User: The target is a bacterial thiol reductase thioredoxin: MTPPTPLPPYSPETLGRAEADALPGPTVLEFGANWCSICQGATPAIAEALAGKALRHLRIEDGRGRPLGRAYGVKLWPTLVMLQDGREVARVVRPQGPQDVTTALATLTG
The starting minibinder is: QKFKIFKFENYKLLLRIFDDDGDIYFIVYDEDTKTYYFGWSDDDDESAQEITEADAKKAMEEYKKEEEEQ

Predicted starting complex, target first:
Amino acid sequence: MTPPTPLPPYSPETLGRAEADALPGPTVLEFGANWCSICQGATPAIAEALAGKALRHLRIEDGRGRPLGRAYGVKLWPTLVMLQDGREVARVVRPQGPQDVTTALATLTG
Amino acid sequence: QKFKIFKFENYKLLLRIFDDDGDIYFIVYDEDTKTYYFGWSDDDDESAQEITEADAKKAMEEYKKEEEEQ
């Protein structure tokens, strides 16, 4: 059995903290790096947990020249920051399986 | 601002780069634990996360290439 739909690679941020604070509805900001093997290993669990969910999912590159992760205090990769109408309501650091992500998703409202 | 890495006592500095905002990004090999780390440092905070040797090599290649393109 192949894993769920592949997620896109991490890409440079397209918004700053103020723009993120203004996003409507449920959003998952996922911070990591394409060279990070721990991020790569966690991707299937993240993809499984988010499959079919009505939410915005952004995979954002963190590291040099990428201030958004610093703005959210991200220290370990991958970290999922869950926003409801721009307000952080949960985060998941280095999910061990899809249930870690699904449990945190319960804090979001549609 | 600073080049001291407070989390490590006995380490080899493999990469250090500055961004335009003054943050320092680093890759170190901790001689005590035989483990590679990627991290960053600013005025008030310092953080590092364990990475594999293979990840360290990939990261150094990517950041070195970016440095040369500046």
Where do they meet?

Model: The site is mostly target loops, including Trp35, the stretch from Asp62 to Gly65, and Val74 to Trp77, with Ser37 and Arg70 on helices. All structures and binding effects here come from computation, not experiment.

User: Binder Gln70 hydrogen-bonds to target Arg64. Does Q70M strengthen binding?

Model: No, predicted binding stays about the same. Methionine rests against Arg64, and the backbone of binder Phe18 gains a hydrogen bond to that arginine, perhaps offsetting the lost one. The parent sequence stays.

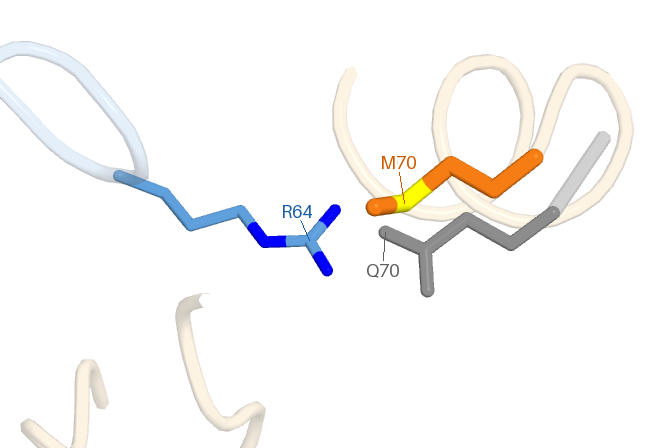
Q70M beside target Arg64, with the old side chain gray, the new one orange and the target blue. Throughout, dashed lines are the polar contacts of just the one model drawn; some don't hold up in repeat predictions, and the text doesn't count them.

User: Binder Ser47 contacts target Lys75, Ala48 grazes target Leu76, and Tyr63 lies against target Arg64. Is binding worse or better with S47D, A48G and Y63R together?

Model: Much worse, by prediction, and the mutant cannot be placed reliably. Arginine may repel Arg64, or glycine may loosen the binder's strand, but the causes cannot be separated.

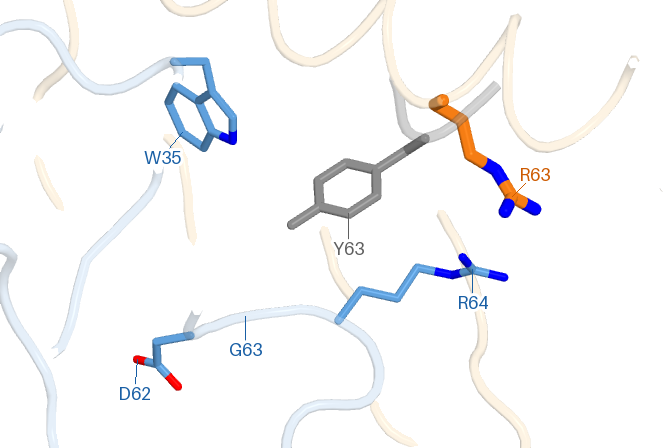
Y63R with target Trp35, Asp62, Gly63 and Arg64.

User: Binder Ile17 contacts target Arg64, Glu67 brushes it, and Asp45 forms a salt bridge with target Lys75. Gain, loss or no change from I17R, D45N and E67Y?

Model: A large predicted loss, leaving no trustworthy binding geometry. Adding positive charge while removing two acids plausibly suits this basic surface poorly, though no single substitution can be blamed.

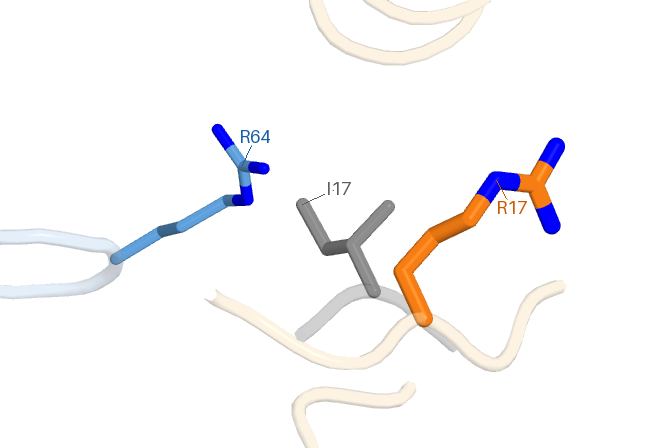
I17R beside target Arg64.

User: Binder Ala54, on the helix, has no lasting target contact. Is A54S bad news for binding?

Model: Neither good nor bad, as modelled. Serine makes no lasting contact either, so the parent sequence stays.

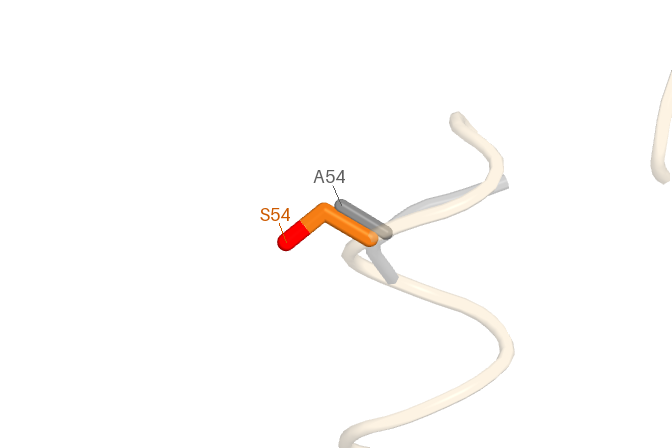
A54S, with no target residue near enough to draw.

User: Binder Ile17 contacts target Arg64, Phe18 skims it, and Lys58 lies against target Trp35. Does the I17F, F18Y, K58R mutant gain or lose affinity?

Model: Neither; predicted affinity is roughly conserved. Phe17 keeps the Arg64 contact, Tyr18 makes none that persists, and Arg58 hydrogen-bonds to the Trp35 backbone. These look like even trades, and none is kept.

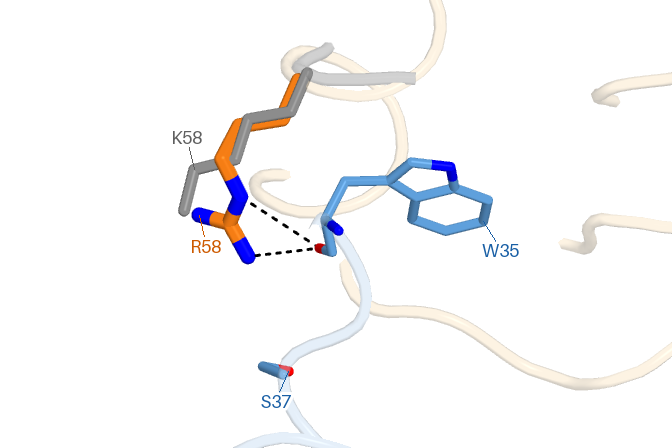
K58R with target Trp35 and Ser37.

User: Binder Asp21 sits in a loop without steady target contact. Does D21Y strengthen binding?

Model: Yes, it is predicted to. Tyrosine settles against target Gly65 and Pro67, while binder Asp19 now contacts target Arg64 and Gly65, hydrogen-bonding to the latter's backbone. Glycine and proline offer surfaces that suit a flat ring, which probably extends the interface. D21Y joins the parent sequence.

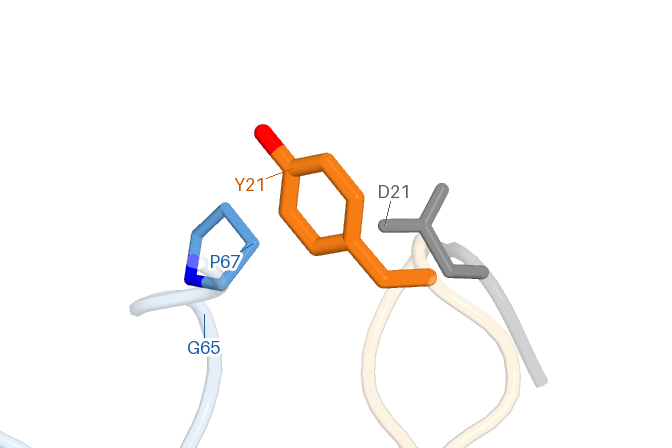
D21Y with target Gly65 and Pro67.

User: Binder Ile17, on the first strand, still leans on target Arg64. Worse or better with I17N?

Model: Worse, most likely. Asparagine loses that contact, and binder Asp19 lets go of target Arg64 and Gly65, although binder Trp40 picks up target Gly63 and Trp77. Arginine's hydrocarbon stem seems to prefer a nonpolar neighbor, consistent with phenylalanine being tolerated here.

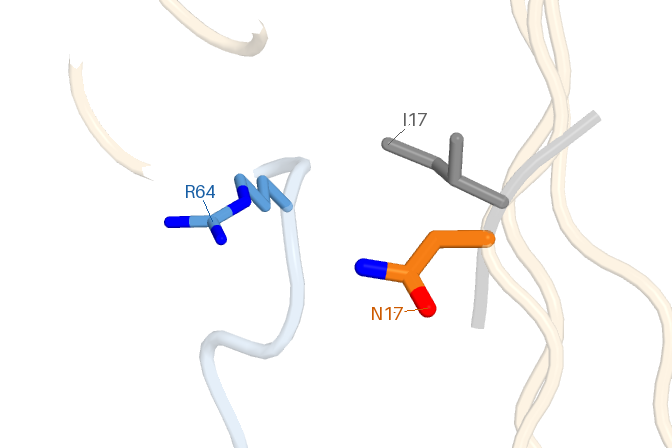
I17N beside target Arg64.

User: Binder Tyr25 covers target Gly63 and Arg64, hydrogen-bonding to the Gly63 backbone and to target Arg70. Gain, loss or no change from Y25W?

Model: A predicted gain. Tryptophan gives up both hydrogen bonds but lies against all three residues. Its broader ring system probably suits the arginines well enough to outweigh them. Y25W is carried forward.

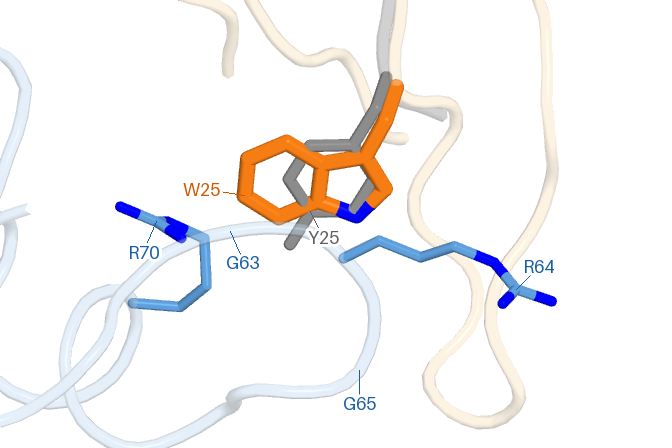
Y25W with target Gly63, Arg64, Gly65 and Arg70.

User: Binder Glu62, on the helix, only brushes target Trp35. Is E62K bad news?

Model: No, the prediction is good news. Lysine forms a salt bridge with target Glu61, although binder Tyr63 loses a hydrogen bond to the target's Arg64 backbone. Replacing a like charge with an opposite one is the likely benefit. E62K enters the parent sequence.

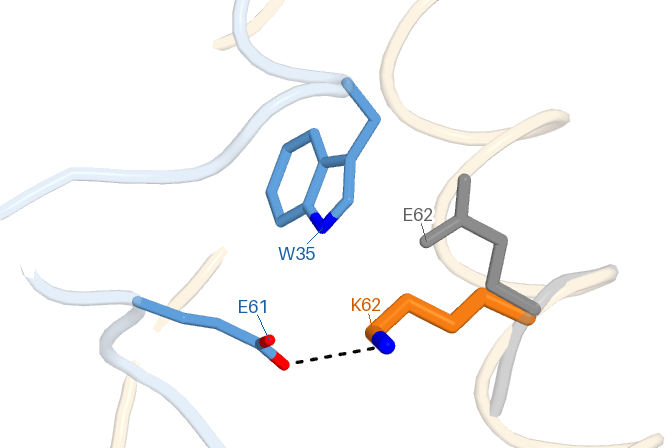
E62K with target Trp35 and Glu61.

User: Binder Phe18 bonds through its backbone to target Arg64, Glu67 now forms a salt bridge with that arginine, and Asp23 grazes target Arg70. Do F18P, D23Y and E67Y together gain or lose affinity?

Model: They gain predicted affinity, and all are kept. Pro18 preserves the backbone hydrogen bond, Tyr23 lies against Arg70, Tyr67 against Arg64, and binder Tyr63 adds contact with target Trp35. Rings on arginines may again help, but the credit belongs to the group. E67Y, part of an earlier large loss, is evidently tolerable in this company.

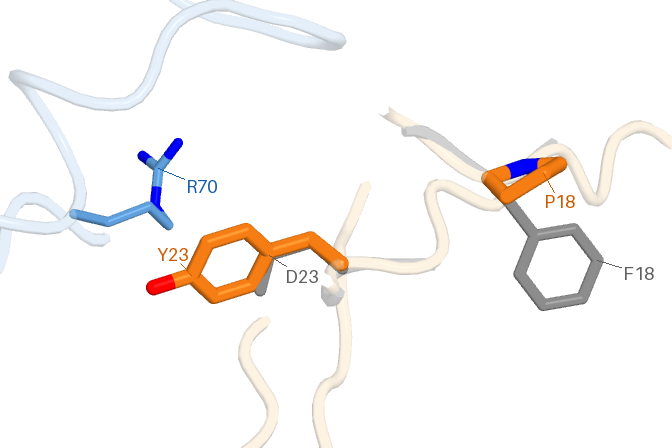
F18P and D23Y with target Arg70.

User: Binder Lys62 pairs with target Glu61. Does reverting it with K62E strengthen binding?

Model: No, computed binding gets weaker. The salt bridge disappears and glutamate hardly reaches target Trp35. Binder Tyr63 regains its bond to the target's Arg64 backbone, but the charge pair apparently matters more, so lysine stays.

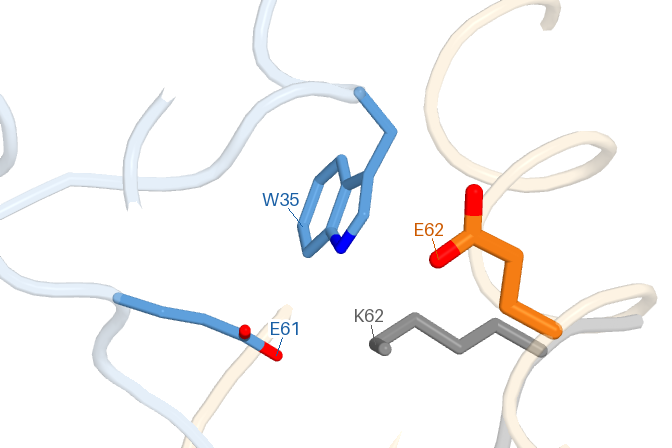
K62E with target Trp35 and Glu61.

User: Binder Gln49 rests on target Leu76 and Trp77, hydrogen-bonding to the Trp77 backbone and target Arg94. Worse or better with Q49K?

Model: Most likely neither. Lysine keeps both packing contacts but neither hydrogen bond, and binder Ser47 leaves target Lys75. A long side chain may be enough here. The parent sequence keeps glutamine.

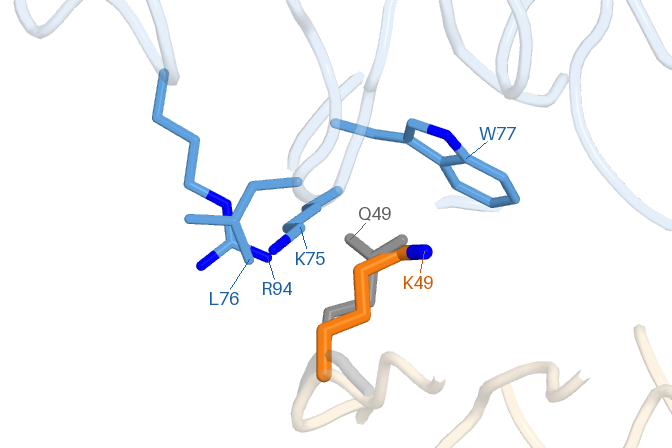
Q49K with target Lys75, Leu76, Trp77 and Arg94.

User: Binder Asp55 nestles against target Trp35, Cys36 and Ser37, hydrogen-bonding to the serine's backbone and side chain. Gain, loss or no change from D55V?

Model: A large predicted loss. Valine retains only Trp35, and binder Asp19 loses some contact with target Gly65. New contacts, from binder Trp40 to target Lys75 and binder Glu66 to target Arg64, do not compensate. Ser37 probably needs a hydrogen-bond acceptor, which valine's side chain lacks.

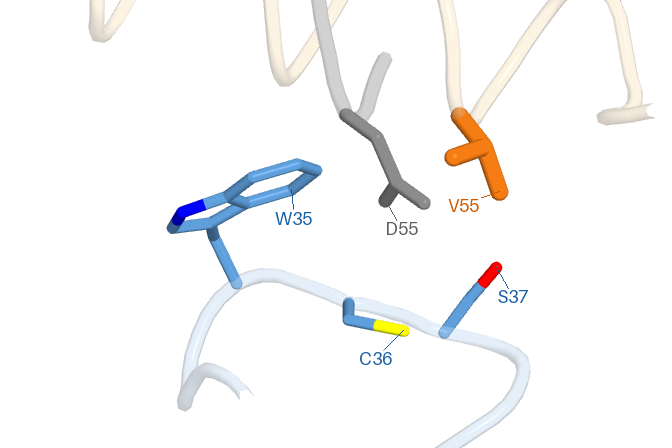
D55V with target Trp35, Cys36 and Ser37.

User: Binder Glu46 skims target Lys75, Lys58 contacts target Trp35, and Lys62 pairs with target Glu61. Are E46W, K58R and K62G together bad news?

Model: Yes, bad news for predicted binding. Trp46 still only skims Lys75, Arg58 bonds to the Trp35 backbone, and Gly62 makes no stable contact. Binder Tyr63 recovers its bond to the target's Arg64 backbone. The missing salt bridge is a plausible cause, as with K62E, but is not isolated here.

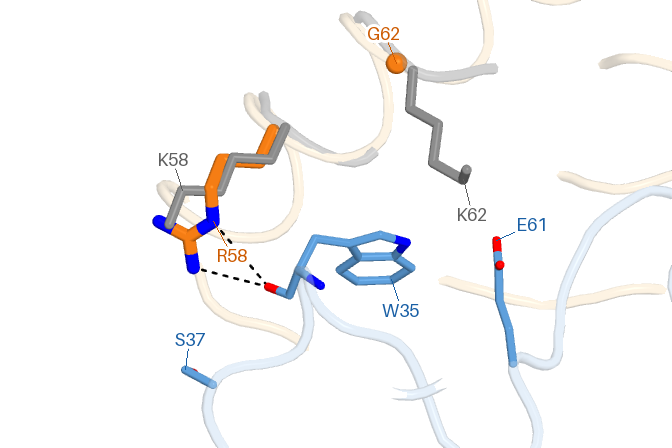
K58R and K62G with target Trp35, Ser37 and Glu61.

User: Binder Gln49, on the fourth strand, still contacts target Leu76, Trp77 and Arg94. Does Q49G gain or lose affinity?

Model: It loses affinity in the model. Glycine makes only glancing contact with Leu76. Since lysine is tolerated without the hydrogen bonds, lost packing or a floppier strand is the likelier explanation.

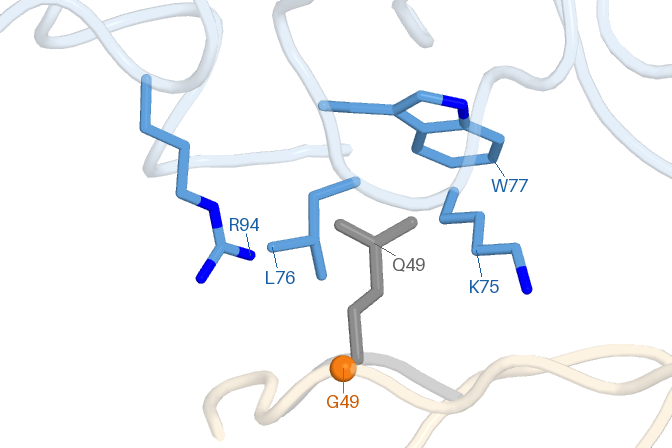
Q49G with target Lys75, Leu76, Trp77 and Arg94.

User: Binder Asp55 still meets target Trp35 and Cys36 and bonds to Ser37. Does D55L strengthen binding?

Model: No, predicted binding gets far weaker, and no dependable complex emerges. Leucine is close to aspartate in shape but nonpolar, which, as with valine, points to the Ser37 hydrogen bonds.

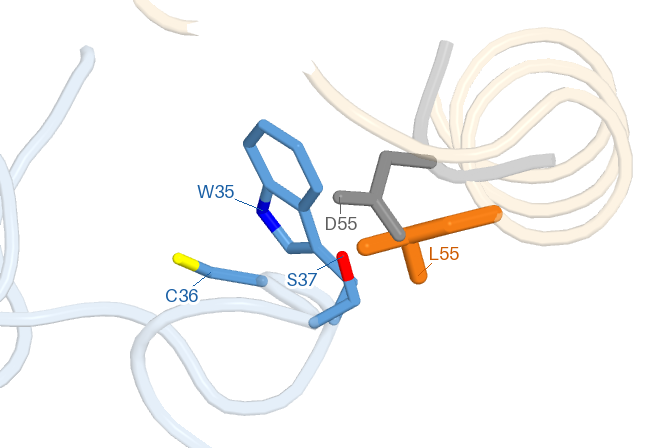
D55L with target Trp35, Cys36 and Ser37.

User: Which design comes out best?

Model: The one carrying F18P, D21Y, D23Y, Y25W, E62K and E67Y, with a confidently modelled interface and far better predicted binding than the start: QKFKIFKFENYKLLLRIPDDYGYIWFIVYDEDTKTYYFGWSDDDDESAQEITEADAKKAMEKYKKEYEEQ

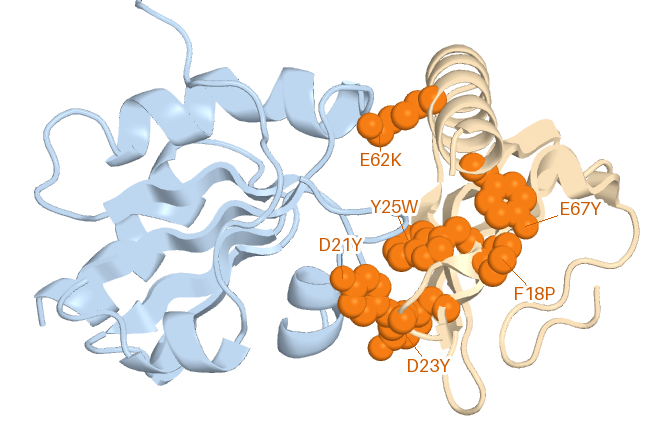
The final complex, target pale blue and binder pale orange, with side chains that differ from the start as orange spheres.

User: What does this target want from a binder?

Model: The predictions favor aspartate at binder position 55 for target Ser37, lysine at 62 for target Glu61, and a long side chain at 49 across target Leu76 and Trp77. They also favor aromatic cover from target Gly63 to Arg70: tyrosine at binder 21, tryptophan at 25 and, supported only alongside Pro18, tyrosines at 23 and 67. Binder position 17 appears to need a nonpolar side chain against target Arg64.

Binder Phe38, Ile51 and Ala59 surround target Trp35, and binder Trp40 meets target Arg70, but these are untested. Binder Asp45, paired with target Lys75, is never changed alone.

The predictions argue against valine or leucine at binder 55, glycine at 49, asparagine at 17 and glutamate at 62 and, more tentatively, against arginines facing target Arg64.